User: What chemical problem does this site on the DUF4160 domain-containing protein from Methylobacteriaceae pose for a nanobody?

The target sequence is: MGYARLPTVLRLGSLRVVIYPADHRPAHVHMIGDGNEAVFILGCPDGPIVLRENRGFAFATVRAIARDLAGHRAHLCESWRHIHG

The starting nanobody is: QVQLVESGGGLVQAGGSLRLSCAASGSIFSTHDMGWYRQAPGKQRELVAVIDTDGYRLYADSVEGRSTISSDNAKNTVYLQLSSLKPEDTAVYYCNAASSSSRYGGSPESYWGQGTQVTVSS

Folding the sequences together gives this model.
Amino acid sequence: MGYARLPTVLRLGSLRVVIYPADHRPAHVHMIGDGNEAVFILGCPDGPIVLRENRGFAFATVRAIARDLAGHRAHLCESWRHIHG
Amino acid sequence: QVQLVESGGGLVQAGGSLRLSCAASGSIFSTHDMGWYRQAPGKQRELVAVIDTDGYRLYADSVEGRSTISSDNAKNTVYLQLSSLKPEDTAVYYCNAASSSSRYGGSPESYWGQGTQVTVSS
């Protein structure tokens, strides 16, 4: 079966962008890597990326993640809809 | 070498508004992300709002919808407008300027102000 954190929908460098099937609205992603985790609300379809929680990432990393996620928001929102309807 | 000076804090009733200002001693907005962070007693410092060199804004969920970060590059000043203030917003608010050249990881050059106290009473 070989689990490699299967709900990964995008990779940003060494970090994984994860959408869990059991998560609830509003649409959000988990950023996981380097022993850290942060949660960003996607704001689908047109709203801004918003930081919900940060566990361990440096502030500079959180800022860089948010900018990269914003560039992928349309794809991530579509992935959320495929998983959650 | 760069100084950041916050102002605009104070005591305010719940439901009120404040505008925080952060004046930079030099022209750094084209090379540094500007932001506001806060630290309540007994808690870790947390991101409130940031604006990057391209104007992209990131807010914490706790203030989204009731805060606006903006900059006036001619005055080397960044602002944070807070409205619908709650007792939970009570904290020292710090301005930060951090080099935008960092990607993931690393320790980018950064500058912190001394902070301005915001106290929200019920």

Expert: The site is a helix and neighbouring strands that mix oily side chains with charged ones, so a binder must cover the former without burying the latter unpaired. All structures and binding effects here are computed, not measured. Numbering runs sequentially along each chain, without an antibody scheme.

User: The first trial swaps the binder's aspartate 52 to glutamate, aspartate 54 to serine and tyrosine 59 to leucine, all in CDR2. What happens?

Expert: Predicted binding is greatly reduced, so the starting design stays. Glu52 keeps the salt bridge to target Arg67, and Leu59 keeps the backbone hydrogen bond to target Leu51. But Ser54 gives up its bridge to Arg67, and binder Asp33 loses its bridge to target Arg63. Lost charge pairing may explain the drop, though no swap is isolated.

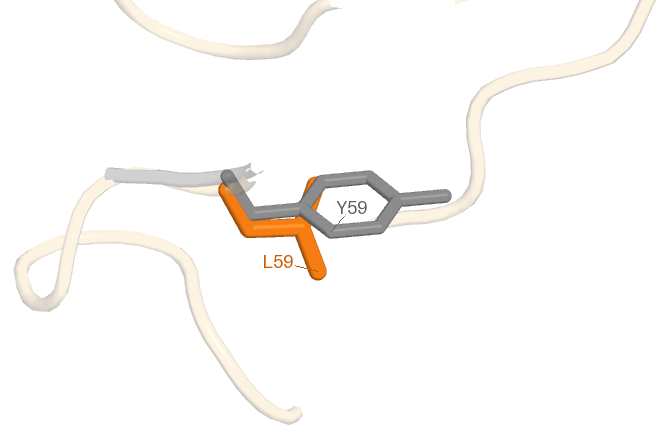
Tyrosine 59 to leucine, with no target residue near enough to draw; close-ups show old side chains gray, new ones orange and target residues blue. The close-ups each come from a single predicted structure, whose polar contacts are dashed; some don't hold up in repeat predictions, and the text doesn't count them.

User: What about glycine 55 to aspartate in CDR2, with serine 101 to proline and proline 108 to alanine in CDR3?

Expert: This is superior by the score and becomes the best design so far. Ser101 has no steady contact, whereas Pro101 rests against target Ala60 and Ala64, whose small side chains leave room for a ring. Ala108 only grazes the Ala60 that proline covers, position 55 stays out of contact, and binder Tyr37 loses a hydrogen bond to target Arg63. The new proline plausibly supplies the gain.

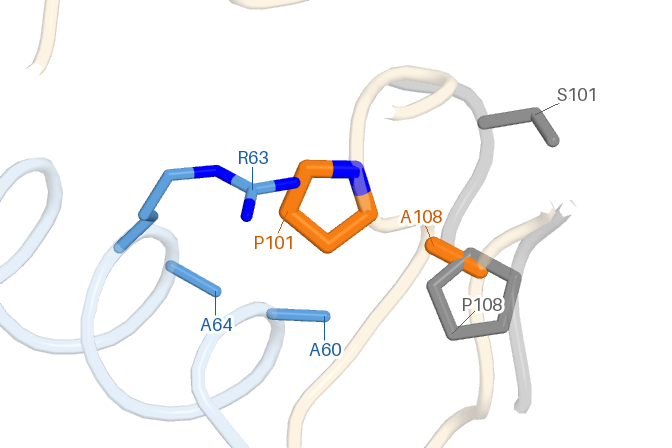
Serine 101 to proline and proline 108 to alanine near target Ala60, Arg63 and Ala64, with the old binder laid onto the new pose.

User: And leucine 58 to isoleucine, in CDR2?

Expert: Predicted affinity is far lower, and the swap is dropped. Leu58 sits against target Val50 and Ala66, between strand and helix; with isoleucine, the binder cannot be placed reliably. The two are similarly oily, so branching nearer the backbone may spoil the fit.

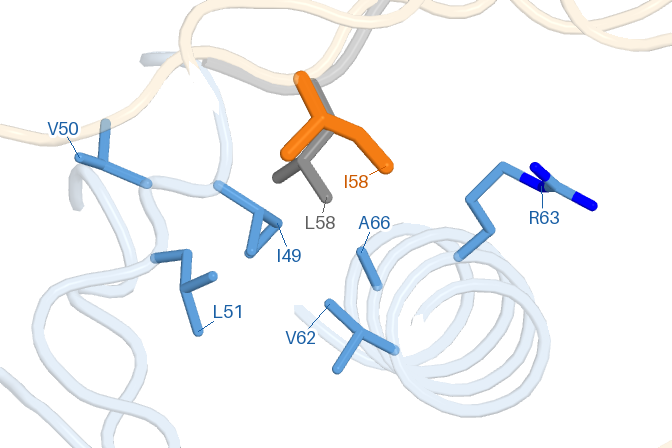
Leucine 58 to isoleucine, by target Val50, Leu51 and Ala66.

User: Leucine 58 to phenylalanine?

Expert: It is predicted to be very damaging, so leucine stays. Again no dependable pose emerges. With both an isomer and a larger ring faring badly, the space by target Val50 and Ala66 seems to select for shape.

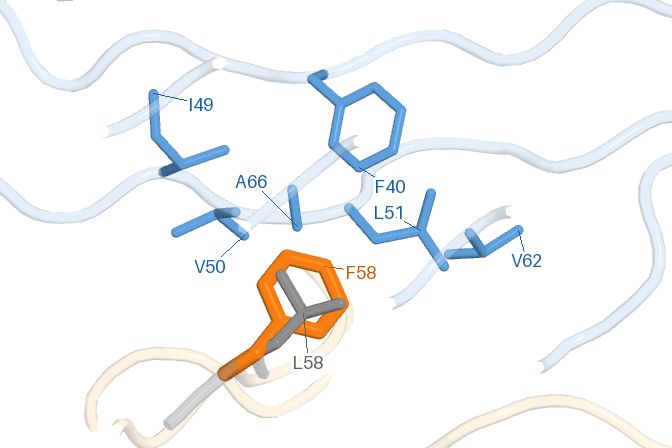
Leucine 58 to phenylalanine, laid onto the earlier pose near target Phe40, Val50 and Ala66.

User: Suppose aspartate 52 goes to asparagine, tyrosine 56 to arginine, leucine 58 to isoleucine and tyrosine 59 to leucine.

Expert: The set is far inferior by the score and is discarded, its placement uncertain. It removes a negative charge paired with target Arg67 and puts a positive one where Tyr56 lies against that arginine. Repulsion is plausible, but Ile58 already does badly alone.

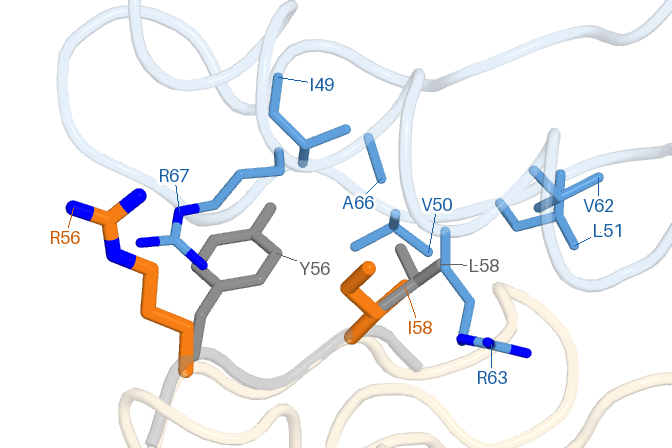
Leucine 58 to isoleucine and tyrosine 56 to arginine, laid onto the earlier pose near target Val50, Ala66 and Arg67.

User: How does the binder's valine 50 to glutamate fare?

Expert: Predicted binding is sharply reduced, so valine remains. This CDR2 residue leans on target Arg63, and the variant has no trustworthy pose. Although glutamate could pair with arginine, burying a longer, charged side chain here probably costs too much.

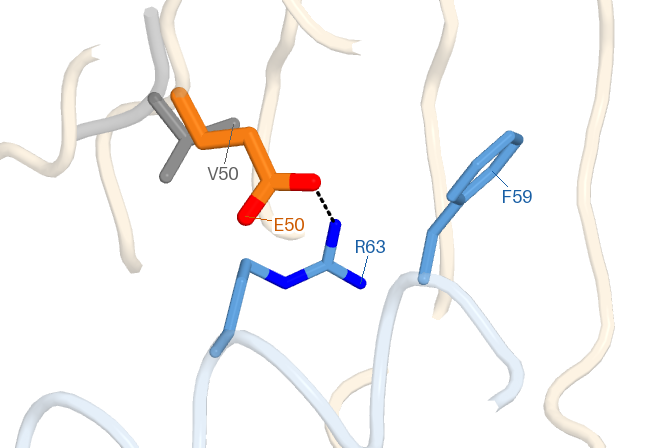
Valine 50 to glutamate, beside target Phe59 and Arg63.

User: What of leucine 58 to aspartate, tyrosine 59 to alanine, serine 99 to tyrosine and tyrosine 104 to arginine?

Expert: Predicted affinity is much lower, and none is kept. In CDR3, Tyr104 lies among target Leu12, Gly13, Leu15, Ala64 and Ile65 and hydrogen-bonds to target Asp68. Arg104 and Asp58 both bring charge to oily surfaces, a likely penalty, but without a reliable pose the cause stays open.

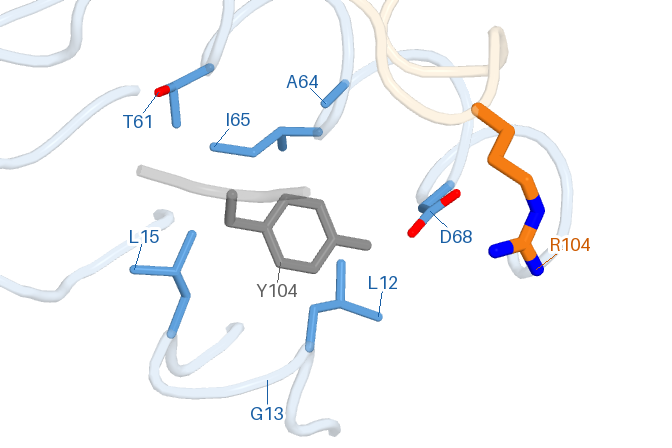
Tyrosine 104 to arginine, laid onto the earlier pose near target Leu12, Leu15, Ile65 and Asp68.

User: And aspartate 52 to threonine, tyrosine 56 to tryptophan, arginine 103 to glycine and tyrosine 104 to tryptophan?

Expert: Together they are predicted to be severely damaging and are set aside. Thr52 cannot form a salt bridge to target Arg67, Gly103 removes a side chain that brushes target Asp68, and both tryptophans need extra room. Crowding is possible, though no convincing pose shows it.

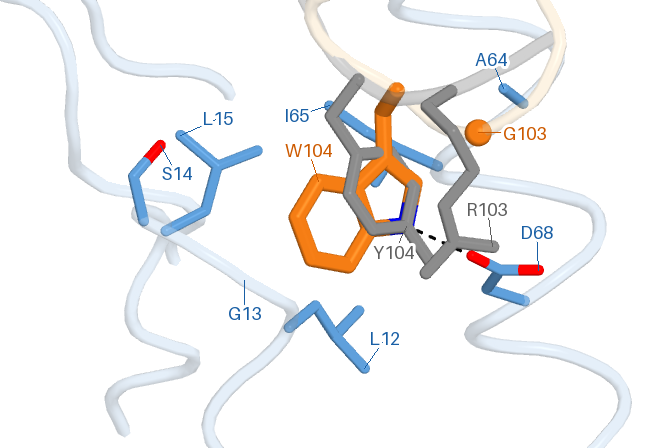
Tyrosine 104 to tryptophan and arginine 103 to glycine, near target Leu12, Leu15 and Asp68.

User: What does serine 99 to tyrosine do alone?

Expert: It is far inferior by the score, so serine stays. The backbone hydrogen bond from position 99 to target Arg63 disappears, binder Pro101 leaves target Ala60, and binder Tyr104 leaves target Leu15. The bulky ring seems to disturb CDR3 while making no steady contact itself.

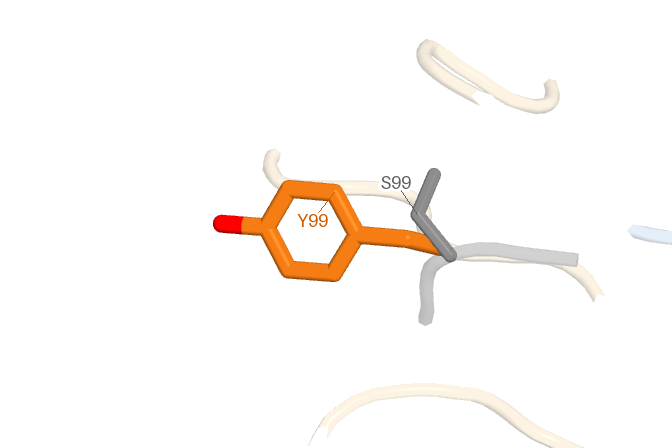
Serine 99 to tyrosine, with no target residue close enough to draw.

User: Tyrosine 56 to phenylalanine?

Expert: Predicted binding is improved, making this the best design so far. The ring still covers target Arg67 and Ala70 and now also meets Ala66, while binder Tyr104 gains a backbone hydrogen bond to target Thr61. Shedding the hydroxyl probably suits this surface of alanines and arginine carbons.

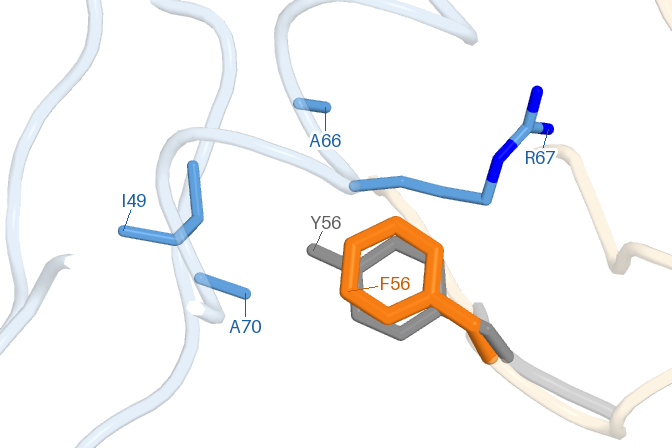
Tyrosine 56 to phenylalanine, against target Ala66, Arg67 and Ala70.

User: Serine 99 to glutamine?

Expert: It is predicted to be tolerated, with no clear gain, and is not adopted here. Gln99 keeps the backbone hydrogen bond to target Arg63, perhaps because it is more flexible than tyrosine. The backbone bond to target Thr61 passes from binder Tyr104 to Gly105.

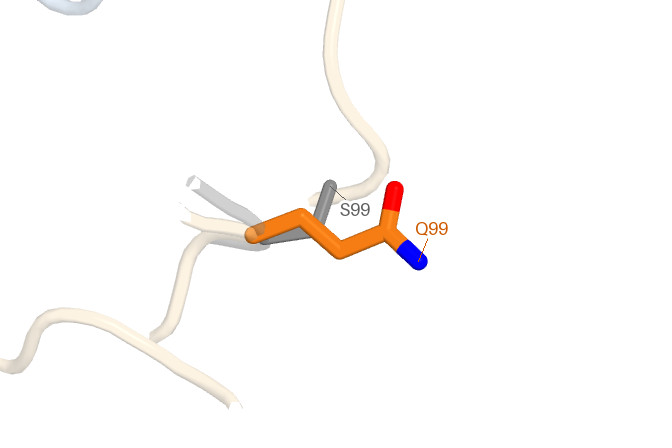
Serine 99 to glutamine, with no target residue within drawing range.

User: What about aspartate 33 to methionine, in CDR1?

Expert: Predicted affinity is far lower, so aspartate is retained. Methionine still touches target Arg63 but cannot form the salt bridge, and binder Tyr104 loses its bond to target Thr61. That arginine apparently needs an opposite charge as well as cover.

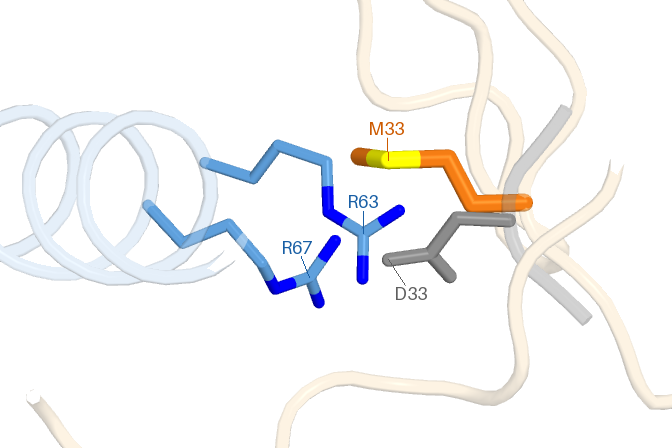
Aspartate 33 to methionine, near target Arg63 and Arg67.

User: How about histidine 32 to tyrosine, serine 99 to glutamine, arginine 103 to glycine and alanine 108 to valine?

Expert: The combination is predicted to be advantageous and becomes the best design so far. Val108 sits against target Ala60, which alanine only skims, and binder Gly106 gains a backbone hydrogen bond to target Thr61. Tyr32 makes no steady contact, Gln99 keeps its bond, Gly103 grazes target Ala64, and binder Tyr104 packs less against target Asp68. Valine's fuller nonpolar contact may help, but it is not isolated.

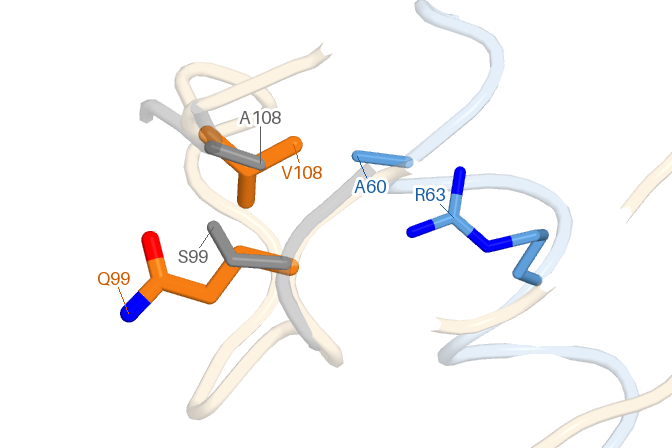
Alanine 108 to valine and serine 99 to glutamine, near target Ala60 and Arg63.

User: Glycine 103 to aspartate?

Expert: Predicted binding is essentially unchanged, and glycine stays. Either residue only brushes target Ala64, so the added charge probably remains in solvent.

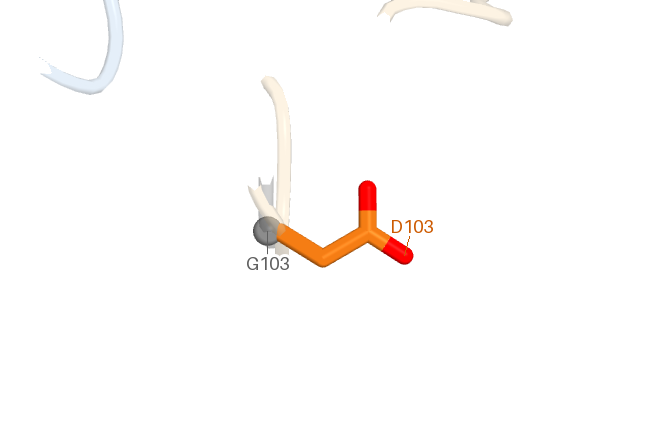
Glycine 103 to aspartate, with no target residue near enough to show.

User: And proline 101 to serine?

Expert: That is inferior by the score, so proline stays. Ser101 loses the packing on target Ala60 and Ala64 and the backbone hydrogen bond to target Arg67. Binder Gln99 and Tyr104 lose backbone bonds too, despite new framework contacts from Tyr37 and Leu47. This suggests proline both covers the helix and steadies CDR3.

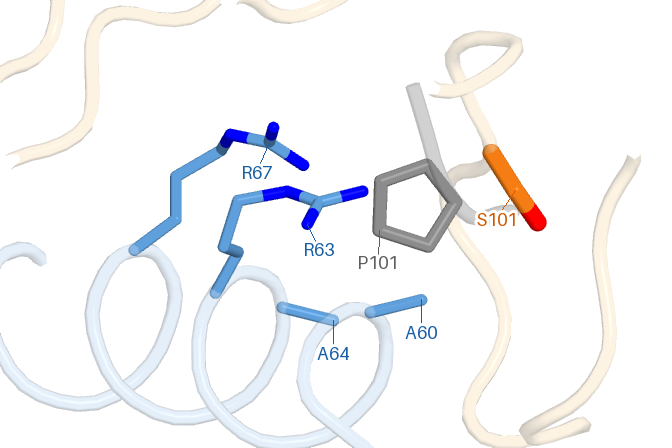
Proline 101 to serine, by target Ala60, Arg63, Ala64 and Arg67.

User: What about arginine 57 to lysine, serine 102 to leucine and glycine 105 to asparagine?

Expert: They are predicted to be tolerated, without clear benefit, and are not carried forward. Positions 57 and 102 have no steady target contact before or after, and 105 still just skims target Thr61, which probably explains the indifference.

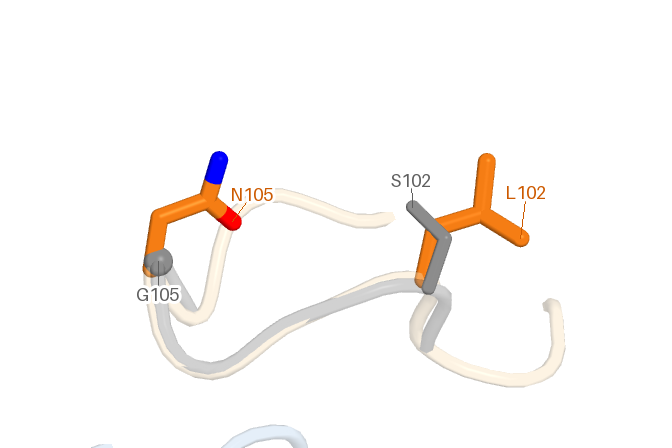
Glycine 105 to asparagine and serine 102 to leucine, with no target residue close enough to draw.

User: And aspartate 33 to arginine, phenylalanine 56 to leucine, tyrosine 104 to phenylalanine and glycine 106 to methionine?

Expert: Predicted binding is greatly reduced, and the set is dropped. Arg33 puts a like charge by target Arg63, Leu56 removes a ring from the helix, Phe104 lacks the hydroxyl for target Asp68, and Met106 adds bulk near target Thr61. Any could contribute, since the pose is too uncertain to tell.

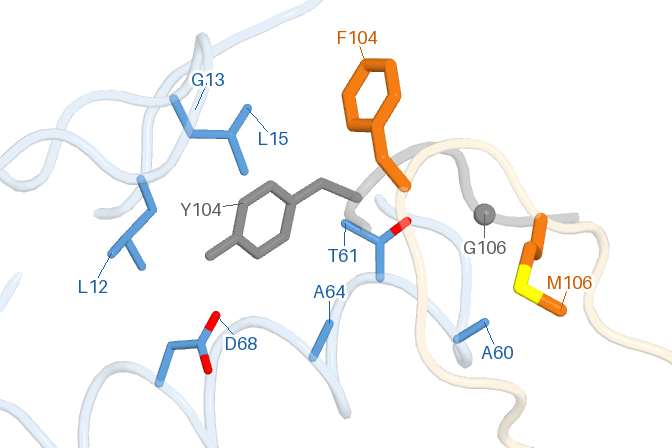
Tyrosine 104 to phenylalanine and glycine 106 to methionine, laid onto the earlier pose near target Leu15, Thr61 and Asp68.

User: Which design is best overall?

Expert: The one carrying Tyr32, Asp55, Phe56, Gln99, Pro101, Gly103 and Val108. It is far superior to the start by the score, with a confidently modelled interface.

Its sequence is: QVQLVESGGGLVQAGGSLRLSCAASGSIFSTYDMGWYRQAPGKQRELVAVIDTDDFRLYADSVEGRSTISSDNAKNTVYLQLSSLKPEDTAVYYCNAAQSPSGYGGSVESYWGQGTQVTVSS

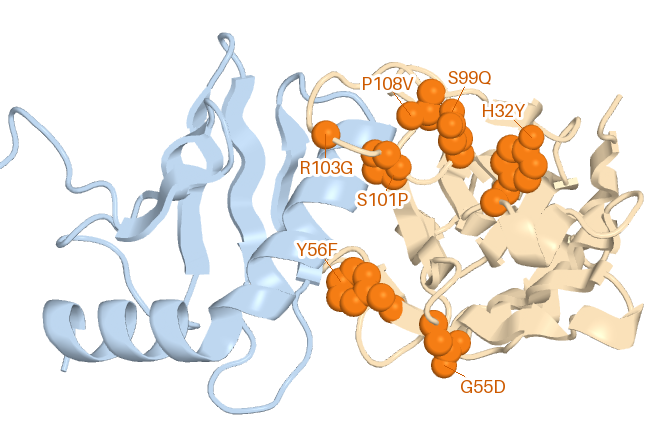
The whole final complex, target pale blue and binder pale orange, with side chains that differ from the start as orange spheres.

User: So what does this target want from a binder?

Expert: The predictions favor closely fitted nonpolar cover with well-placed charges. Target Arg63 wants the binder's acidic Asp33 and small, oily Val50. The surface around target Ala66 suits Leu58 and Phe56, while target Ala60 and Ala64 suit compact Pro101, with Val108 alongside.

Binder Tyr104 spans the patch around target Leu12 and Leu15 and bonds to Asp68, although it is never swapped alone. Also preserved are binder Tyr37 and Trp112 against target Phe59, backbone bonds to target Leu51, and binder Asp61 paired with target Arg52.

On the binder, positions 57, 102, 103 and 105 appear permissive. The predictions argue against removing the acid at 33, adding charge at 50, reshaping Leu58, putting a bulky ring at 99 or giving up Pro101.